We start with a nanobody that rests against its target, a ribonuclease P protein component from a Candidatus Uhrbacteria bacterium, through its CDR2 and CDR3 loops. All structures and binding changes here are computational predictions, not observations.

The target sequence: MVPKENRLRKREDFDRIWKQGRSRHGKLLGLRFAPNQDKVGRCGIMVGLKVSKRATRRNHLRRRIREALRREFLPILGAFDVIIMAHPQSAGASYVDIKKELAFLFGKAGLFKKSS

The starting nanobody: DVQLVESGGGLVQPGGSLRLSCAASGRISSDDIFGWFRQAPGKAREFVVAITRRGTYTDAVSLEGRFTISRDNAKNTVYLQINSLRPEDTAVYYCASNKPDYDNYWFVPSSIDYWGQGTLVTVSS

Here is the predicted structure of the unmutated complex.
């Protein structure tokens, strides 16, 4: 599970990110992100019907994305709100593929904490 | 079962303006998402702007303020107003639409349900 303080929950935050944010695209996933005024990094995950019409398959993908975020990326995420969106091509993606793509996208978007 | 037909492209001078139209026909709902892409020669299609039931948005900050989307539900027509045209805006402009998906409003080429044929905008250098 993603820690509670690292979850995007409010409708208004999603709306702000969609209206004012920036995007970066990969083959399997995309990011939409915006700064969050020195709060901790927060993430939301969107897996739509175009990835799979089967809810169990969408939940499996969400779980893999969530686990990669929890283990690898949330500890080093800067003060950004980030929406992770699955492209249709991610339907069969492995955990390793997801982790690799997230690392590429977070780096490309400049979302990692600055070194102190 | 959706057809999109763009019009309004042409040759313009730098600093000029154009209004592109996208006539939609077939199974159209007010909840459908519409947007515009463009493709310059030798480049990938680039997202320009989308209009949804929740509002409008774009990825490209440099295009913001110059590119405005609007929709006329009575005519099933979507418009792209392009102001202060620059030579780098030269591209084929494509209308695109998606059926709504609560979990995913994102416009990327691989997720688009319906494409128009494109209309060419040329800005003289």
């Amino acid at each position: 599970m993603v820690p509670k303080e690292n979850r995007l929950r409010k409708r208004e935050d999603f709306d702000r990110i969609w209206k004012q944010g920036r995007s970066r695209h990969g083959k399997l996933l995309g990011l939409r992100f915006a700064p969050n005024q020195d709060k901790v990094g927060r993430c939301g995950i969107m897996v739509g019907l175009k990835v799979s019409k089967r809810a169990t398959r969408r939940n499996h993908l969400r779980r893999r994305i969530r686990e990669a975020l929890r283990r690898e990326f949330l500890p080093i995420l800067g003060a950004f709100d980030v929406i992770i969106m699955a492209h249709p091509q991610s339907a069969g993606a492995s955990y390793v593929d997801i982790k690799k793509e997230l690392a590429f996208l977070f780096g490309k978007a400049g979302l990692f904490k600055k070194s102190s | 079962d959706v057809q999109l037909v763009e019009s309004g492209g042409g040759l313009v001078q730098p600093g000029g303006s154009l209004r592109l139209s996208c006539a939609a026909s077939g199974r159209i709902s007010s909840d459908d998402i519409f947007g515009w892409f463009r493709q310059a020669p030798g480049k990938a299609r680039e997202f320009v702007v989308a209009i949804t039931r929740r509002g409008t948005y774009t990825d490209a900050v440099s295009l913001e303020g110059r590119f405005t989307i609007s929709r006329d539900n009575a005519k099933n027509t979507v418009y792209l107003q392009i102001n202060s045209l620059r030579p780098e805006d030269t591209a084929v402009y494509y209308c695109a639409s998606n059926k709504p998906d609560y979990d995913n409003y994102w416009f990327v080429p691989s997720s688009i349900d319906y494409w128009g044929q494109g209309t060419l905008v040329t800005v003289s250098s």

Numbering is sequential along each chain. In CDR2, Arg54 and Asp59 form salt bridges with the target's Asp15 and Arg32, and Tyr57 leans on its Trp18. In CDR3, Trp106 spreads across the target's strands, while Asp103 and Asp113 pair with target Arg62 and Lys50. Each step edits the best design so far, the baseline.

We first make S110G and D113A in CDR3, and computed binding goes down. Ser110 only brushed the target's His87 to Gln89, but Asp113 held the salt bridge to Lys50, which alanine cannot make. Losing that may matter, though the variant cannot be placed reliably. The baseline stays.

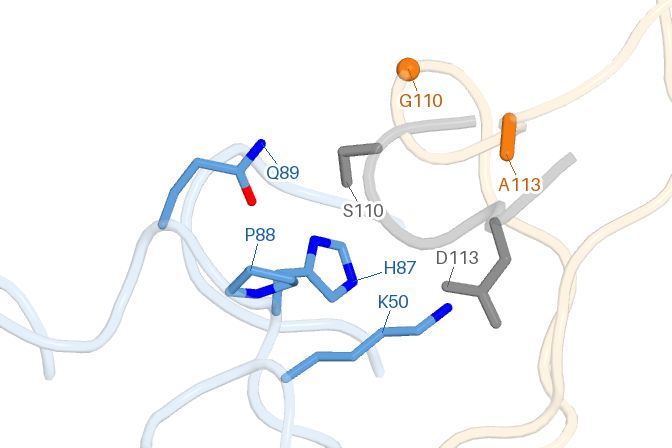
S110G and D113A near target Lys50, His87, Pro88 and Gln89, with old side chains gray, new ones orange and target residues blue. Here and below, any dashes link polar atoms that lie close in one sampled model; the text goes by what most predictions agree on, which may be fewer bonds.

Next come G55Y and Y57F in CDR2, with Y105F in CDR3. The combination is predicted to be advantageous. Gly55 had no steady contact, whereas tyrosine lies against the target's Asp15, Trp18 and Lys19. Phe57 keeps the contact with Trp18, and Phe105 settles onto that ring, which Tyr105 only grazed. Surrounding a tryptophan with aromatic rings plausibly buries more nonpolar surface. All three edits enter the baseline, sharing the credit.

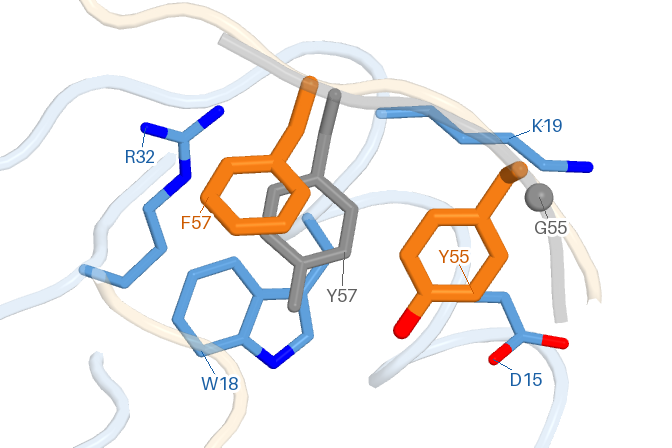
Y57F and G55Y with target Asp15, Trp18, Lys19 and Arg32.

With T56A in CDR2 and S111Y in CDR3, the nanobody is predicted to bind more tightly. Position 56 skims the target's Lys19 either way. Tyr111 keeps serine's backbone hydrogen bond to target Lys50, adds bonds to His87 and Gln89, and rests against His87 and Pro88. That longer reach may outweigh a lost bond from the nanobody's Asn98 to Lys50. We keep both edits.

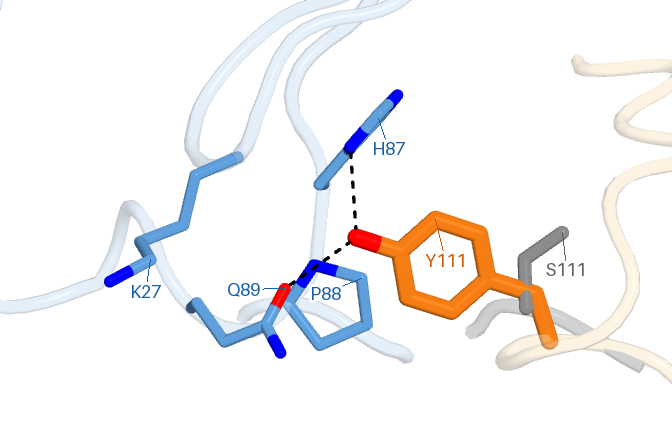
S111Y with target Lys27, His87, Pro88 and Gln89.

Now W106I, alone, is superior by the score. Tryptophan covered the target's His25, Gly30, Met85 and His87; isoleucine keeps just the last two. The nanobody's Asn104 gains contact with target Met46, while its Asp59 and Tyr111 each lose a hydrogen bond. Perhaps a smaller side chain lets the loop seat more comfortably. Ile106 joins the baseline.

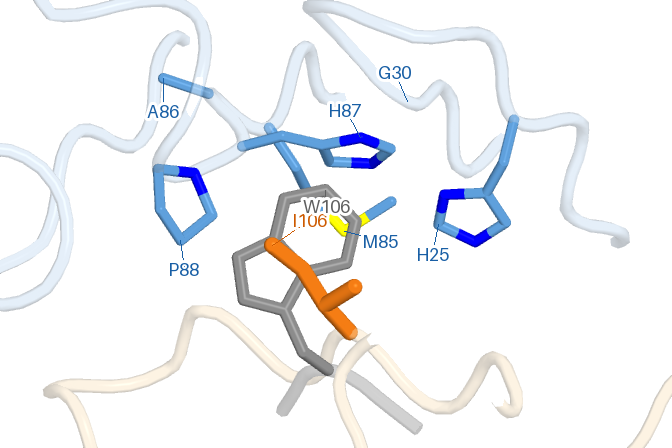
W106I with target His25, Gly30 and Met85 through Pro88.

We then try A56T with K99R in CDR3, and the pair is predicted to be damaging. Before and after, these positions make only glancing contact with the target's Lys19 and Lys50, respectively. The nanobody's Asp59 even regains its bond to target Ser23, so the contacts do not explain the decline. Neither edit is kept.

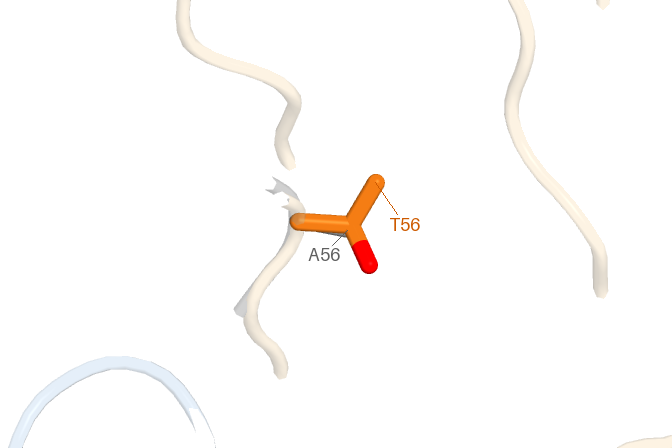
A56T, with no target residue near enough to be drawn.

The next step combines A56T with N98E and Y111S in CDR3. Computed binding goes up. Returning to serine gives up Tyr111's contacts with the target's His87 and Pro88, and Glu98, like the asparagine before it, only grazes target Lys50. Thr56 stays peripheral, and the nanobody's Arg54 gains contact with target Arg11. An extra negative charge may suit this basic surface, but the contacts offer no clear explanation. This becomes the baseline.

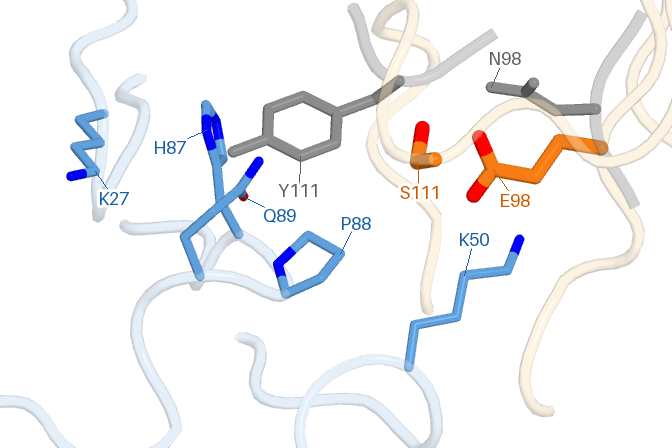
Y111S and N98E with target Lys27, Lys50, His87, Pro88 and Gln89.

D103Y, in CDR3, is predicted to be tolerated, with little change. By now Asp103 only brushes the target's Arg11 and Met46. Tyrosine lies against Arg11 and hydrogen-bonds to it, but the nanobody's Arg54 loses its packing there, so this may simply be an exchange. We keep the aspartate.

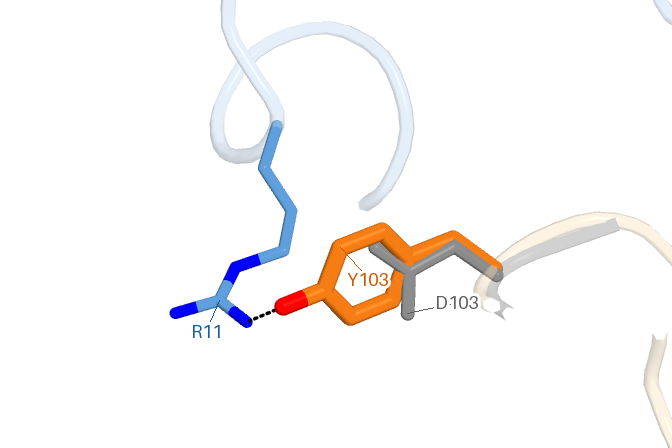
D103Y beside target Arg11.

Take D101S, N104R and I106D, all in CDR3. This variant is far inferior by the score. Ser101 still touches the target's Leu49 but loses aspartate's hydrogen bond to its backbone. Arg104 keeps contact with target Met46 while bringing positive charge close to Arg62. Asp106 bonds to target His87, yet puts a charge against nonpolar Met85. Any of these could be costly, and we discard the set.

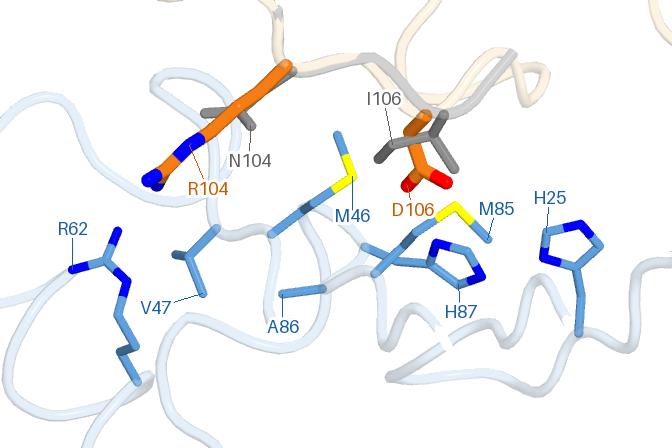
I106D and N104R with target residues including Met46, Arg62, Met85 and His87.

With F57Y, D103E and S111R, computed binding goes down sharply. Phe57 lay against the target's Trp18, while Asp103 and Ser111 made only light contacts. No dependable arrangement emerges for the variant, so its new contacts are unknown. Arginine near target Lys50 could be repelled, but that is conjecture. The baseline holds.

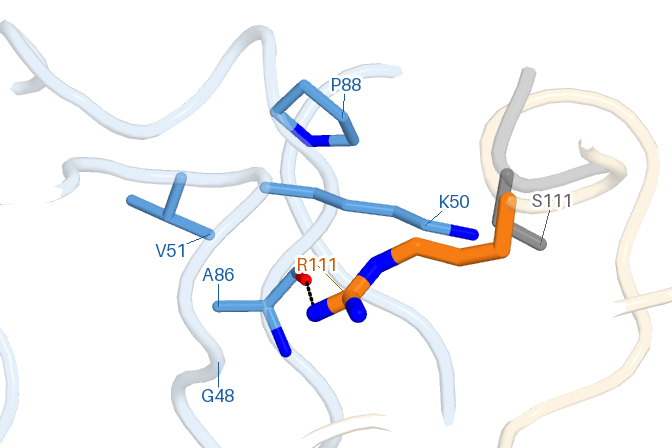
S111R with target Gly48, Lys50, Val51, Ala86 and Pro88.

Next, R54D, E98D and F105N together are predicted to be severely damaging. Asp54 trades arginine's salt bridge with the target's Asp15 for one with Arg11, and Asp98 gains a bridge to target Lys50. Asn105 still meets target Trp18, but a small polar amide replaces a broad ring. The new charge pairs apparently cannot offset what is given up, and we leave these edits behind.

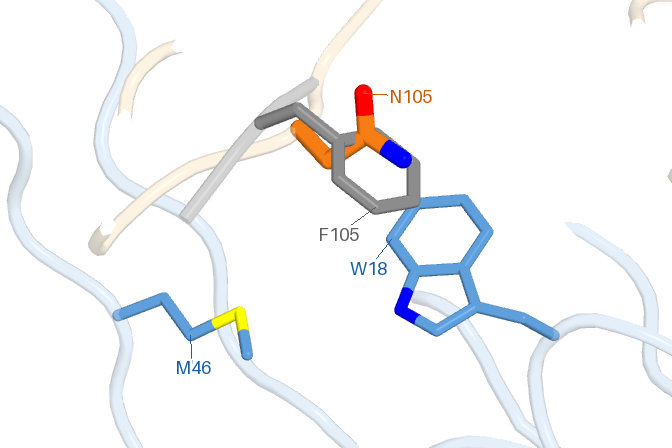
F105N with target Trp18 and Met46.

Given N104H, F105L and D113Y, the nanobody is predicted to bind much more weakly. His104 keeps contact with the target's Met46 and adds hydrogen bonds to the backbone of Gly48 and Ala86. However, Leu105 offers target Trp18 no aromatic face, and Tyr113 merely leans on Lys50 where aspartate paired with its charge. Those losses may dominate. The baseline is unchanged.

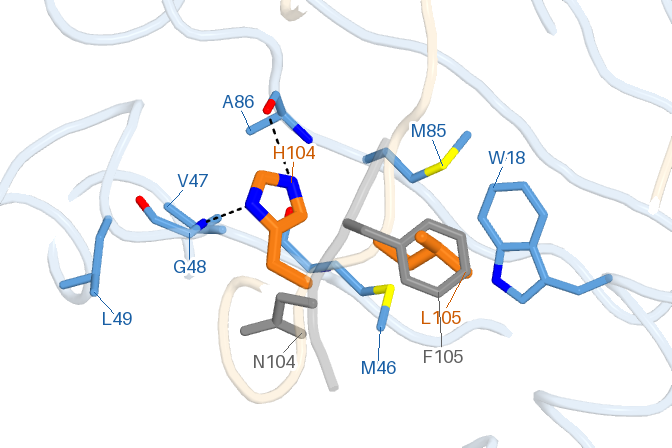
N104H and F105L with target Trp18, Met46 through Leu49, Met85 and Ala86.

Now consider F57Q and I106T, which prove far inferior by the score. Both put polar groups where nonpolar side chains met the target, Phe57 at Trp18 and Ile106 at Met85 and His87. Weaker packing is a reasonable guess, but the variant's position is too uncertain to tell. We carry neither forward.

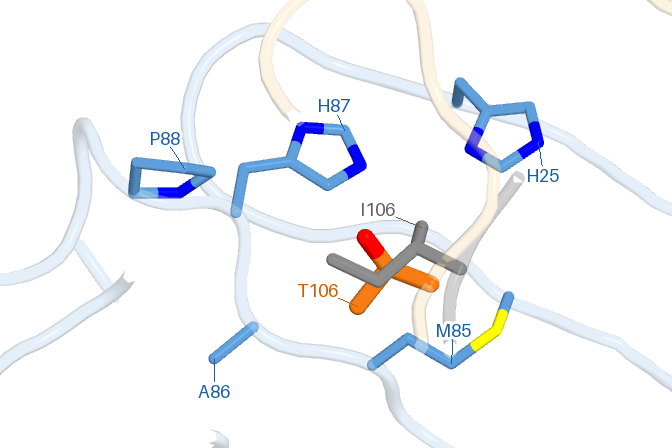
I106T with target His25 and Met85 through Pro88.

For D103S, I112E and D113A in CDR3, computed binding falls steeply. Asp103 was marginal and Ile112 had no steady target contact, though it might support the loop. Alanine at 113 again removes the partner of the target's Lys50, and again the complex cannot be modelled with confidence. The baseline stands.

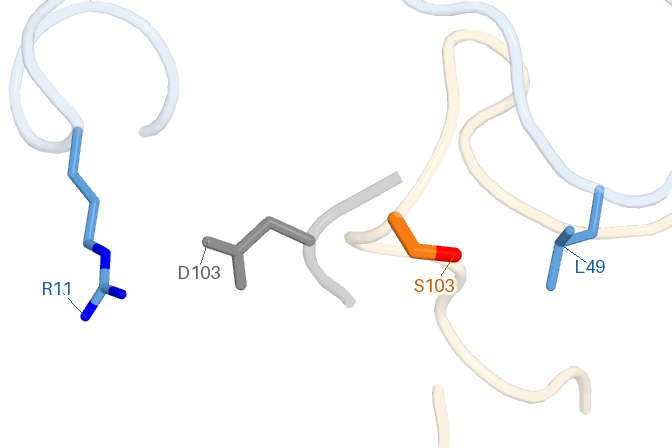
D103S near target Arg11 and Leu49, with the variant laid onto the earlier design's pose.

I106N by itself is predicted to be tolerated, leaving binding about level. Isoleucine's packing against the target's Met85 and His87 gives way to hydrogen bonds with His87 and the backbone of Ala86, and the nanobody's Val108 gains contact with His87. Polar bonds seem able to replace nonpolar contact here. With no clear gain, Ile106 stays.

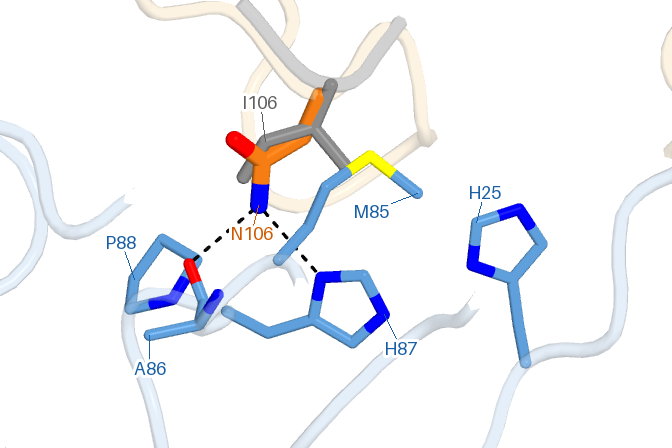
I106N with target His25 and Met85 through Pro88.

We make F57L, N104D and S110A, and the result is predicted to bind far more weakly. Leu57 still touches the target's Trp18, Asp104 still touches Met46, and Ala110 rests on Pro88, which serine only grazed. Losing a ring or placing charge against methionine could be responsible, though the contacts change too little to say. These edits are dropped.

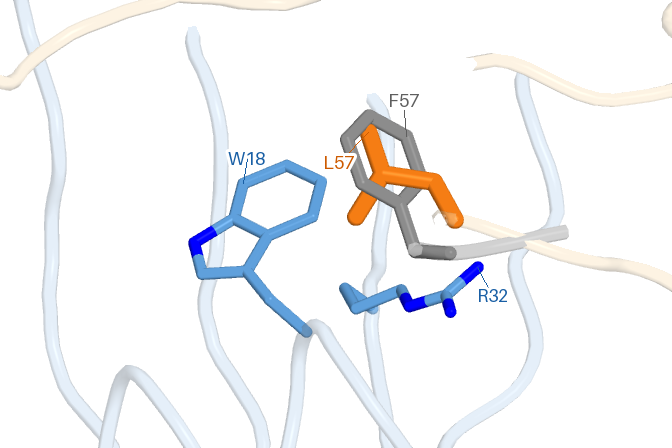
F57L with target Trp18 and Arg32.

The best design overall is therefore the baseline set by A56T, N98E and Y111S: DVQLVESGGGLVQPGGSLRLSCAASGRISSDDIFGWFRQAPGKAREFVVAITRRYTFTDAVSLEGRFTISRDNAKNTVYLQINSLRPEDTAVYYCASEKPDYDNFIFVPSSIDYWGQGTLVTVSS

It differs from the start by G55Y, Y57F, N98E, Y105F and W106I. It is far superior by the score, and its interface is modelled with confidence.

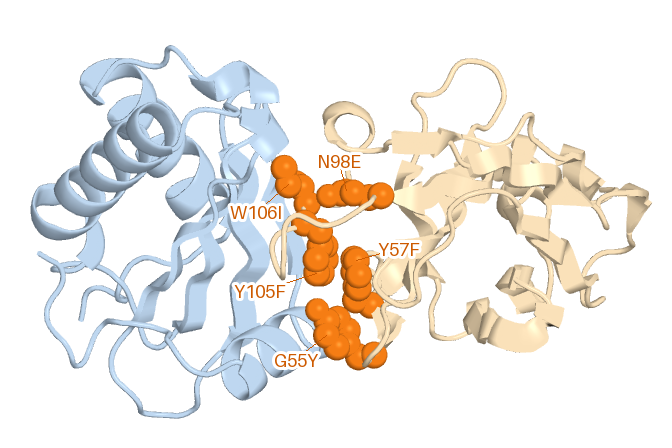
The final complex, target pale blue and nanobody pale orange, with side chains that differ from the start as orange spheres.

So what does this target want? The predictions favor aromatic rings around its Trp18, supplied by the nanobody's Tyr55, Phe57 and Phe105. They favor keeping the charge pairs from binder Arg54, Asp59 and Asp113 to target Asp15, Arg32 and Lys50, and Asp101's hydrogen bond to the backbone of target Leu49. Beside the target's Met85 and His87, they favor a modest, uncharged side chain at binder position 106, where isoleucine beats tryptophan and asparagine does about as well. Binder position 103 accepts aspartate or tyrosine.

The predictions argue against removing the rings at binder positions 57 and 105, losing Asp113, or replacing the neutral Asn104 with a charge beside the target's Met46. These cautions come from combined edits, so individual blame remains uncertain. And extra hydrogen bonds or salt bridges do not by themselves guarantee tighter predicted binding.